# Mutating a nanobody against an anti-anti-sigma factor

Our target was an anti-anti-sigma regulatory factor from Pseudomonadota.

Target sequence: MSSVIVDEQGSEVIISINGRFDFNILQEFRDAYSSLESSSKAFVVDLGKTEYIDSSALGMLLNMKNHLGSDDQGIEIRNCQPNLKKIFSIAHFDKKFLFK

Starting nanobody, numbered sequentially along the chain: QVQLQESGGGLVAAGGSLRLSCAASGNTFSILMTGWYRQAPGKERELVASIFGNGATDYADSVKGRFTISRDNAKNTVYLAMASLKPEDTAVYYCAALALVPIGGSSNSYDAKEYWGQGTQVTVSS

Backbone model:
């Protein structure tokens, strides 16, 4: 079972994805960053408990970046496991997102 | 395993248009991203356009507004429509797919692999 957990602390919003980052969480993920106050927040996507991504996950991250109007590397992807990091590297996401 | 076949390259006058095709076969459901790359003489290969499973697209700044990537899922084919071509667009264009590949005999583990086409030459005359 996949879950999206949102933790808002001041001006930072941490979106944690547990399990599968796939099309089943599309609406929940979109809702996490599309609030009325989102333009004043720093966003982090925490993938530390993310075990799998599908083809929609890469596009969902790009849609998030476009929605927020974020500069390259303005959205942080945190705690990405090595197998997922390889996928992101091949997709050239290291130029669009800040990986920590 | 994924196989990619490009077509549609050729010689075109500056200001002209071409459409490249990338036909995919094999385990196409494993594809996470398809990209068009190009390599001009003396330059490194660069990603110019990409399309993802949900239909999202991305473009290099040098081609934005002139190139359009699209996909026909029924034909398992990704296209690159190139308009307003310039001599600087002259290059070998490659299609590549990022796909998940099972590791070992278990269905629970995957690795990422890139599959490449053979390339197709685009030459833009001044």
């Amino acid at each position: 079972m996949s879950s999206v957990i949102v933790d808002e602390q001041g001006s930072e919003v941490i979106i944690s994805i547990n399990g599968r980052f796939d099309f089943n969480i599309l609406q929940e993920f979109r809702d996490a960053y599309s609030s009325l106050e989102s333009s004043s927040k720093a966003f982090v996507v925490d993938l530390g408990k993310t075990e799998y991504i599908d083809s929609s996950a890469l596009g969902m991250l790009l849609n998030m970046k476009n929605h927020l109007g974020s500069d390259d590397q303005g959205i942080e992807i945190r705690n990405c496991q090595p197998n997922l990091k390889k996928i992101f590297s091949i997709a050239h996401f290291d130029k669009k997102f800040l990986f920590k | 395993q994924v196989q990619l076949q490009e077509s549609g390259g050729g010689l075109v006058a500056a200001g002209g248009s071409l459409r490249l095709s990338c036909a995919a076969s094999g385990n196409t459901f494993s594809i996470l991203m398809t990209g068009w790359y190009r390599q001009a003489p003396g330059k490194e290969r660069e990603l110019v356009a990409s399309i993802f499973g949900n239909g999202a697209t991305d473009y290099a700044d040098s081609v934005k507004g002139r190139f359009t990537i699209s996909r026909d899922n029924a034909k398992n084919t990704v296209y690159l429509a190139m308009a307003s071509l310039k001599p600087e667009d002259t290059a070998v264009y490659y299609c590549a797919a990022l796909a998940l590949v099972p590791i070992g005999g278990s269905s629970n583990s995957y690795d990422a692999k890139e599959y490449w086409g053979q390339g197709t030459q685009v030459t833009v005359s001044s």

Every structure and every effect on binding here was computed, so take them as plausible predictions rather than measurements.

## p.Tyr110Phe

We began with p.Tyr110Phe in CDR3, and the modelled interface improved. The tyrosine had rested against the target's Tyr52. Phenylalanine kept that contact and also reached Asn83, Leu84 and Ile87, while the binder's Asn108 gained a hydrogen bond to target Glu51. Without its hydroxyl, the ring presumably settled more easily into this largely hydrophobic patch. This mutant became the incumbent, the design to beat.

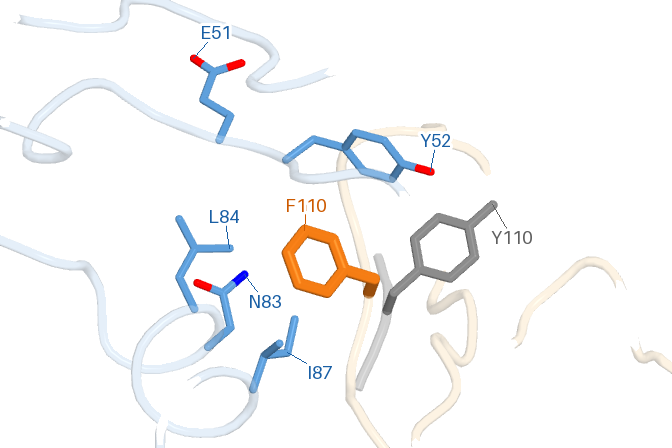
Close-up of p.Tyr110Phe, with the old side chain gray, the new one orange, and target Glu51, Tyr52, Asn83, Leu84 and Ile87 blue. Dashes in these pictures mark polar contacts in a single prediction; the text follows the consensus of the predictions, so the two can differ.

## p.Ser107Gly/p.Phe110Ala/p.Ala112Val

With p.Ser107Gly/p.Phe110Ala/p.Ala112Val, all in CDR3, the modelled interface deteriorated sharply. The mutant could not be placed reliably on the target. In the incumbent, Ser107 only grazed target Tyr52, Phe110 covered the patch we just met, and Ala112 touched target Ile87 while its backbone hydrogen-bonded to Lys86. Losing the ring or crowding the alanine's site could each have hurt.

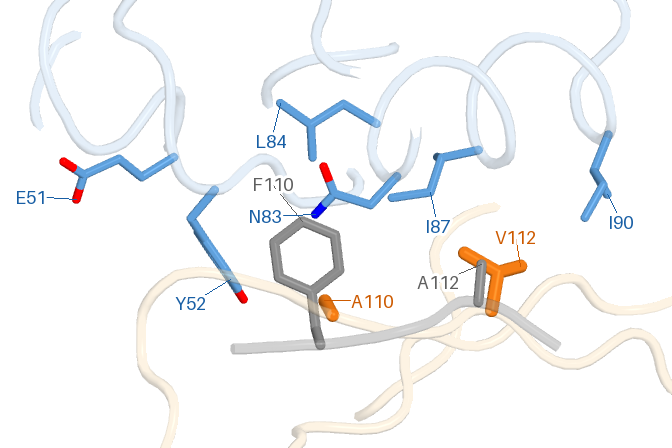
Close-up of p.Phe110Ala/p.Ala112Val with target Glu51, Tyr52, Asn83, Leu84, Ile87 and Ile90.

## p.Leu32Ser

In CDR1, p.Leu32Ser caused a severe deterioration of the modelled interface, leaving no trustworthy pose. The leucine had lain against the target's Asp54, Ser55 and Ile87. Serine is short and polar, and probably could not fill the space between them. We kept the incumbent.

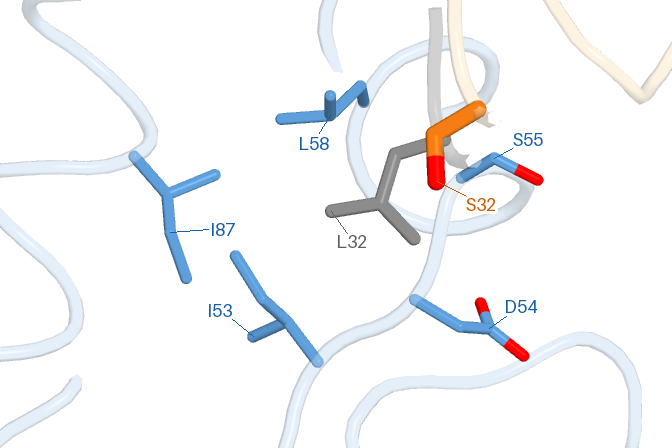
Close-up of p.Leu32Ser with target Ile53, Asp54, Ser55, Leu58 and Ile87.

## p.Phe110Ala

On its own, p.Phe110Ala made the modelled interface deteriorate greatly. Where the ring had spanned target Tyr52, Asn83, Leu84 and Ile87, alanine merely brushed Asn83. The binder's Leu100 also lost target Ile87, and its Asn108 lost the bond to Glu51. So this mutation alone was enough to do serious harm, and the ring seemed to steady its CDR3 neighbors as well.

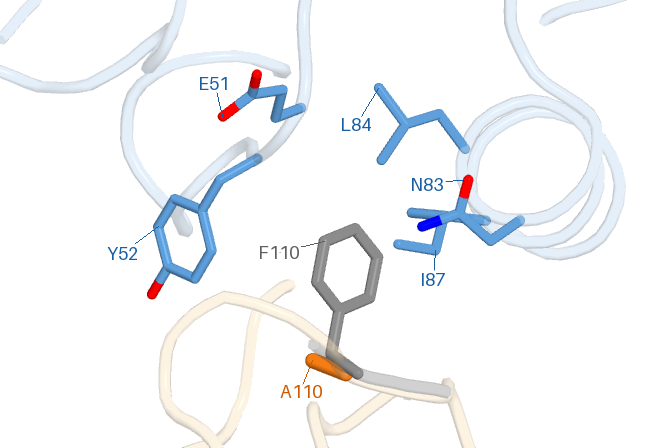
Close-up of p.Phe110Ala with target Glu51, Tyr52, Asn83, Leu84 and Ile87.

## p.Gly53Arg

Moving to CDR2, we tried p.Gly53Arg, and the modelled interface deteriorated badly. The glycine had formed a backbone-to-backbone hydrogen bond with target Ser55; with arginine, no dependable complex emerged. Such a close approach of main chains may leave little room for a long, charged side chain.

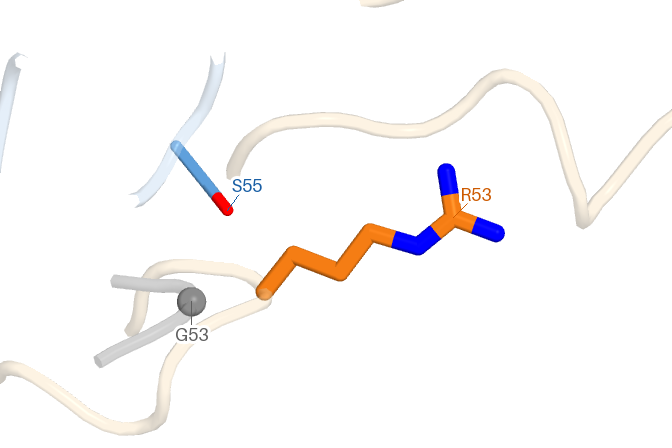
Close-up of p.Gly53Arg with target Ser55.

## p.Met33Ile/p.Leu98Pro/p.Asn108Gln

A steep deterioration of the modelled interface followed p.Met33Ile/p.Leu98Pro/p.Asn108Gln, whose docking was too uncertain to read. Previously, Met33 in CDR1 had touched target Ala91, while in CDR3 Leu98 had met target Ile90 and Asn108 had bonded to Glu51. Proline could have distorted the base of CDR3, but we could not separate its effect from the others.

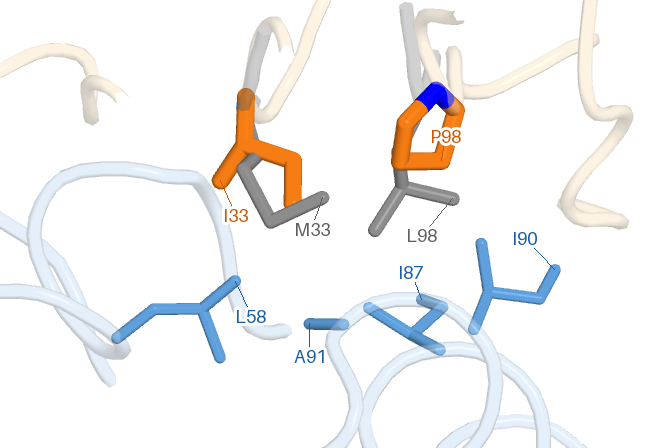
Close-up of p.Met33Ile/p.Leu98Pro with target Leu58, Ile87, Ile90 and Ala91.

## p.Leu100Arg/p.Glu114Leu

The CDR3 pair p.Leu100Arg/p.Glu114Leu improved the modelled interface. Leu100 had packed against target Tyr52 and Ile87. Arginine gave up Ile87 but stayed on Tyr52, hydrogen-bonding to it and to the backbone of target Ile53. Leu114 met target Ile90 as the glutamate had, now offering a hydrophobic partner. Either mutation could have helped.

There were costs: binder Leu32 lost target Ser55, and framework Tyr37 lost its hydrogen bond to target His92. Still, both mutations passed into the new incumbent.

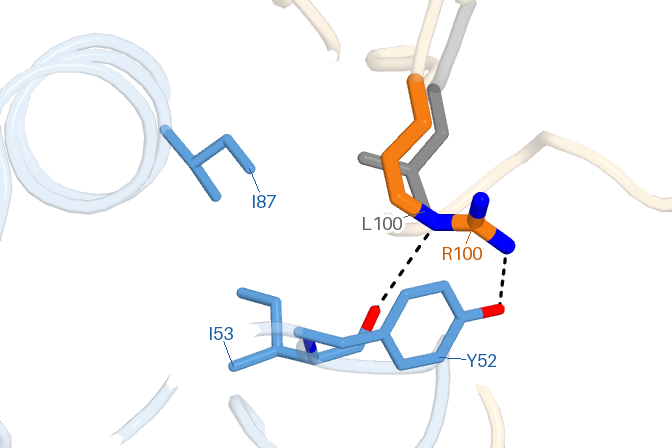
Close-up of p.Leu100Arg with target Tyr52, Ile53 and Ile87.

## p.Val101Ile

Next door, p.Val101Ile left the modelled interface essentially unchanged. Neither side chain made lasting contact with the target, so an extra methylene apparently had little to offer. Binder Ala112 stopped packing against target Lys86, without evident consequence. The incumbent kept its valine.

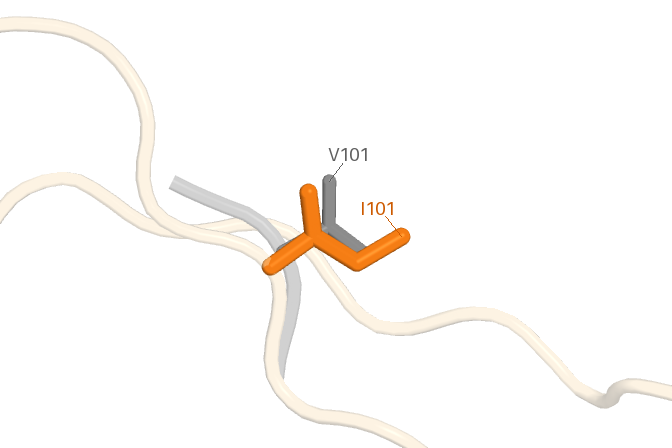
Close-up of p.Val101Ile, with no target residue near enough to draw.

## p.Phe29Ser/p.Asn108Thr/p.Ser109Asp

With p.Phe29Ser/p.Asn108Thr/p.Ser109Asp, the modelled interface improved. Binder positions 29, in CDR1, and 109, in CDR3, had no stable target contact before or after. Thr108 still leaned on target Glu51 but lacked the asparagine's hydrogen bond. The contacts did not explain the gain, and no single mutation could claim it. All three joined the incumbent.

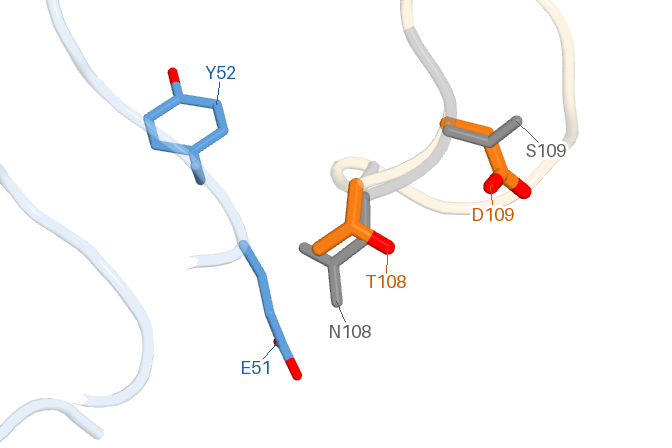
Close-up of p.Asn108Thr/p.Ser109Asp with target Glu51 and Tyr52.

## p.Asn54Ser

Back in CDR2, the modelled interface deteriorated with p.Asn54Ser. Asparagine had packed on the target's helical Ser56 and Gly59 and hydrogen-bonded to the Gly59 backbone. Serine only skimmed Ser55, Ser56 and Gly59, and the binder's Phe52 and Ala56 both lost their contact with Gly59. The shorter side chain probably lacked the reach to hold the loop against this helix.

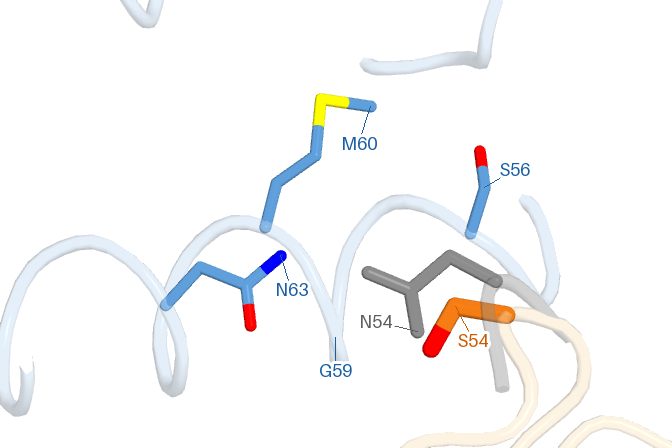
Close-up of p.Asn54Ser with target Ser56, Gly59, Met60 and Asn63.

## p.Val101Ile on the Ser29/Thr108/Asp109 background

When p.Val101Ile came up on the newer incumbent, the modelled interface held about level. Once more, neither residue steadily engaged the target, and binder Ala112 lost its packing on target Lys86. Valine stayed.

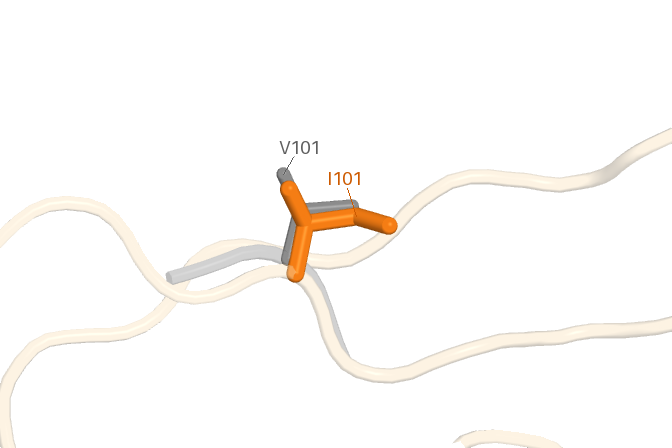
Close-up of p.Val101Ile, without any target residue in drawing range.

## p.Arg100Ser

The modelled interface deteriorated under p.Arg100Ser. Arginine's packing on target Tyr52 and its hydrogen bonds to Tyr52 and the Ile53 backbone all disappeared, and serine found no steady partner. Binder Leu98 also came away from target Ile87. Polarity alone was apparently not enough; reaching this target loop seemed to require length. We retained arginine.

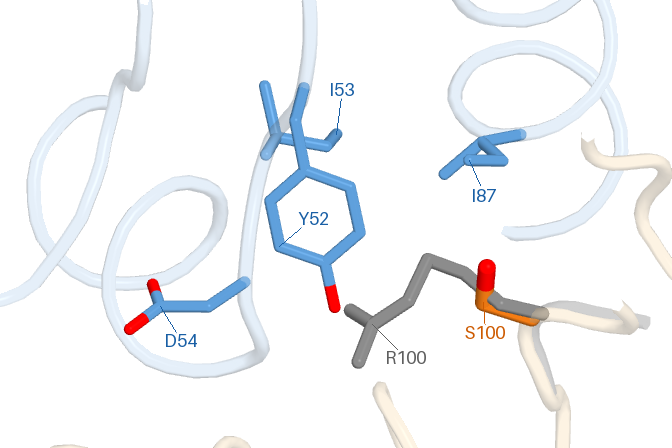
Close-up of p.Arg100Ser with target Tyr52, Ile53, Asp54 and Ile87.

## p.Gly53Asp/p.Ala112Gly

For p.Gly53Asp/p.Ala112Gly, the deterioration of the modelled interface was large, and no credible pose remained. Both binder positions had made backbone hydrogen bonds, Gly53 to target Ser55 and Ala112 to target Lys86. Aspartate may have crowded the first site, while glycine removed the methyl group beside target Lys86 and Ile87 and may have loosened CDR3. We could not apportion the damage.

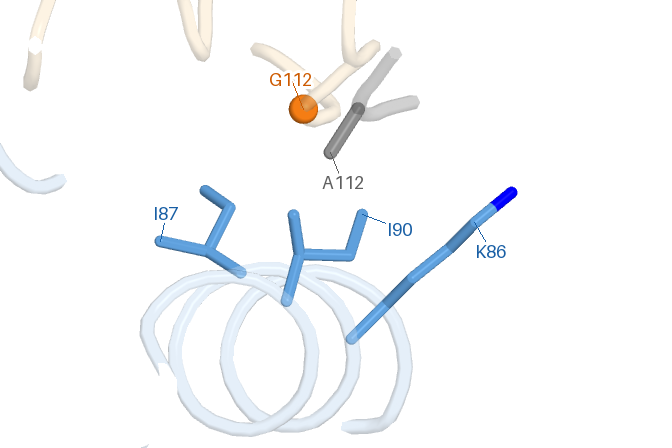
Close-up of p.Ala112Gly with target Lys86, Ile87 and Ile90, the mutant laid onto the incumbent's pose.

## p.Ala56Tyr/p.Leu114Trp

Then came p.Ala56Tyr/p.Leu114Trp, and the modelled interface deteriorated heavily. In CDR2, Tyr56 extended the alanine's contact with target Gly59 to Leu62 and Asn63. In CDR3, Trp114 traded packing on target Ile90 for a hydrogen bond to its backbone. The binder's Leu32 and Gly53 gained backbone bonds to target Ser55, and its Asn54 reached Met60.

But look at what went missing: binder Met33 left target Ala91, framework Leu47 left His92, and binder Asp58 lost its salt bridge to Lys96. The bulky rings may together have tilted the nanobody, making new contacts at the expense of more useful ones.

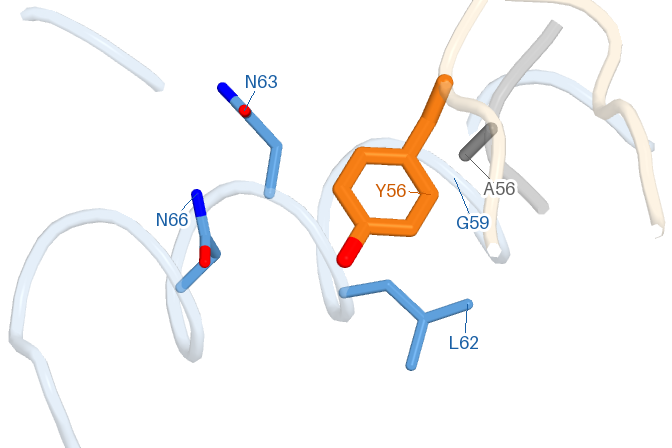
Close-up of p.Ala56Tyr with target Gly59, Leu62, Asn63 and Asn66.

## p.Asp58Tyr/p.Leu98Phe

The modelled interface also deteriorated drastically with p.Asp58Tyr/p.Leu98Phe, which had no reliable placement. Tyrosine removed the CDR2 charge that had paired with target Lys96. Phenylalanine put a rigid ring where Leu98 had fitted against target Ile87 and Ile90. Lost attraction, crowding or both could have been responsible.

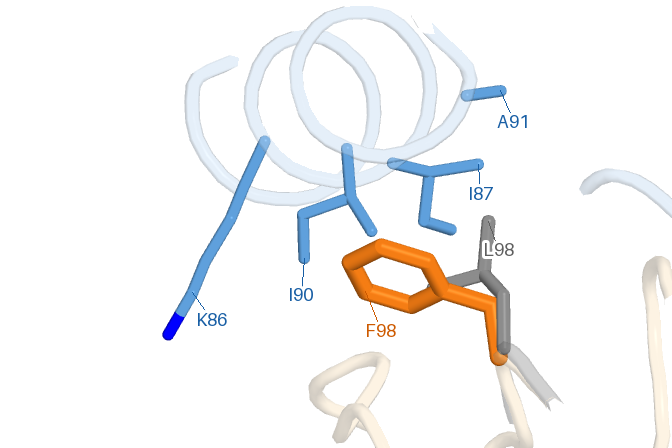
Close-up of p.Leu98Phe with target Lys86, Ile87, Ile90 and Ala91, the mutant superimposed on the incumbent's pose.

## p.Phe52Leu/p.Gly53Leu

The adjacent CDR2 mutations p.Phe52Leu/p.Gly53Leu brought a major deterioration of the modelled interface. Phe52 had covered target Leu58, Gly59, Leu62 and Phe93; leucine reached only Leu58. Leu53 packed on target Ser55 and still made a backbone bond to it, and binder Leu32 gained one too. However, the binder's Asn54 stopped packing on target Ser56 and Gly59, and its Ala56 left Gly59. A side chain at 53 could thus be accommodated, but the pair seemed to ease CDR2 off the helix.

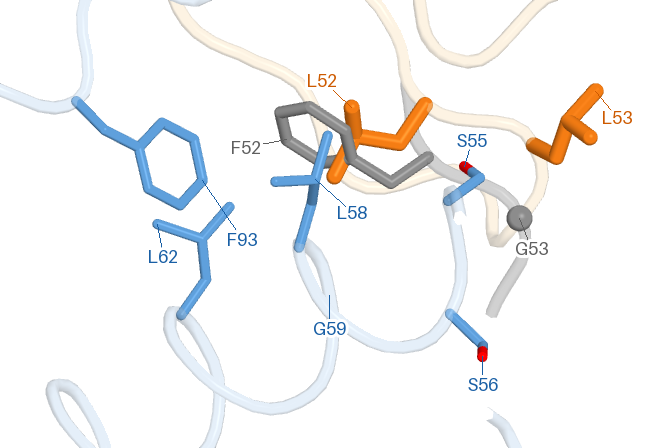
Close-up of p.Phe52Leu/p.Gly53Leu with target Ser55, Ser56, Leu58, Gly59, Leu62 and Phe93.

## p.Asn54Leu

With p.Asn54Leu, the modelled interface improved. Leucine gave up the asparagine's packing and hydrogen bond at target Gly59, kept Ser56, and reached Phe23, Leu26 and Met60. Binder Ala56 gained target Leu62, although binder Phe52 lost Gly59. Recall that serine had hardly touched the target from here. Together, the mutants suggested that this position rewarded reach, and that covering a hydrophobic patch was worth more than the hydrogen bond. This mutant became the incumbent.

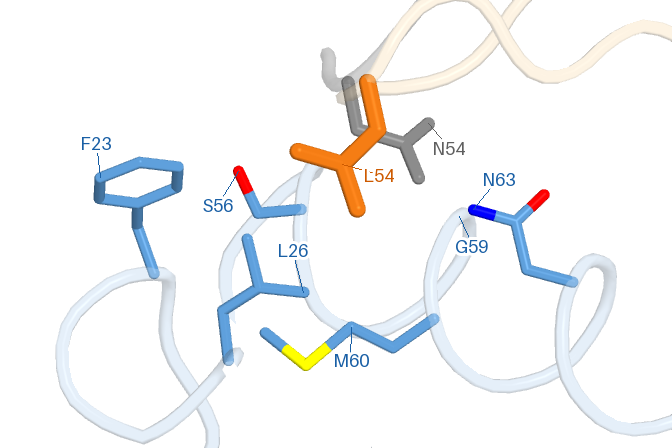
Close-up of p.Asn54Leu with target Phe23, Leu26, Ser56, Gly59, Met60 and Asn63.

## p.Phe52Leu/p.Leu98Tyr/p.Ser107Phe

Under p.Phe52Leu/p.Leu98Tyr/p.Ser107Phe, the modelled interface deteriorated profoundly, and the pose became indeterminate. The mutant shrank the ring that had faced target Leu58, Leu62 and Phe93, enlarged the leucine on Ile87 and Ile90, and added bulk where serine had just skimmed Tyr52. The first two echoed earlier losses, though none of these mutations was tested alone.

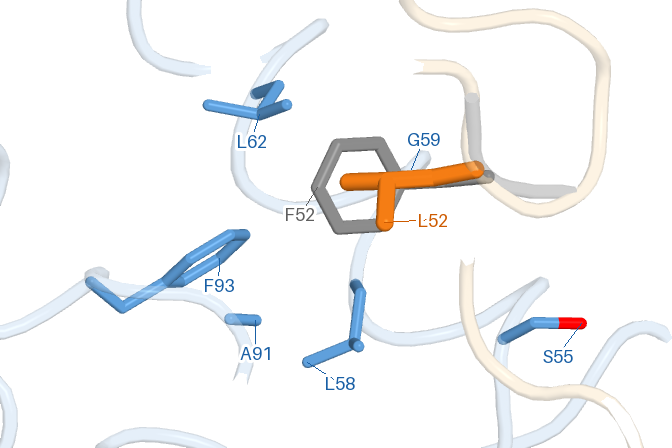
Close-up of p.Phe52Leu with target Ser55, Leu58, Gly59, Leu62, Ala91 and Phe93.

## The resulting design and what the predictions favored

The best design overall carried p.Phe29Ser/p.Asn54Leu/p.Leu100Arg/p.Asn108Thr/p.Ser109Asp/p.Tyr110Phe/p.Glu114Leu. Its modelled interface was confidently predicted and greatly improved over the start.

Final sequence: QVQLQESGGGLVAAGGSLRLSCAASGNTSSILMTGWYRQAPGKERELVASIFGLGATDYADSVKGRFTISRDNAKNTVYLAMASLKPEDTAVYYCAALARVPIGGSSTDFDAKLYWGQGTQVTVSS

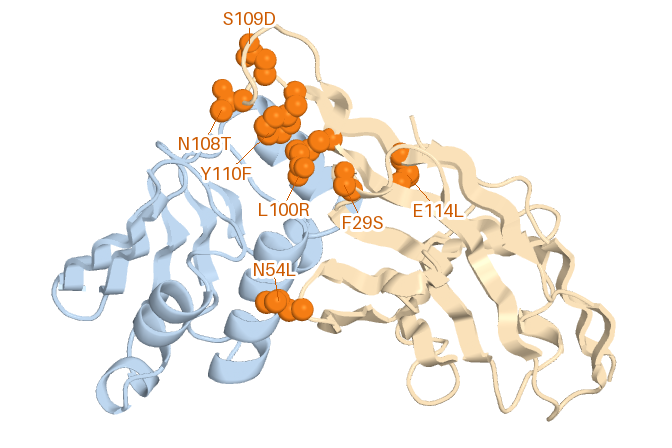
The whole final complex, with the target pale blue, the binder pale orange, and side chains that differ from the start as orange spheres.

So what did this target want? Above all, the predictions favored well-fitted hydrophobic side chains. Single mutations supported phenylalanine at binder position 110, against target Tyr52, Leu84 and Ile87; leucine at 54, against Phe23, Leu26 and Met60; and leucine at 32, against Asp54 and Ile87. On less direct evidence, they favored keeping binder Phe52 on target Leu58, Leu62 and Phe93, with binder Leu98 and Leu114 meeting Ile90.

The favored polar contacts were specific. A long arginine at binder position 100 reached the target's Tyr52–Ile53 loop, and the small binder residues Gly53 and Ala112 made backbone bonds to target Ser55 and Lys86. The binder's Asp58 and Asp111 formed salt bridges with target Lys96 and Lys86, respectively, though neither was tested alone.

The predictions argued against shrinking binder residues 32, 54, 100 or 110, and against replacing Gly53. More tentatively, since these mutations came in combination, they disfavored proline or aromatic rings at binder position 98, and large rings at 56 and 114. Added bulk looked most useful where it reached uncovered hydrophobic surface and left the rest of the interface seated.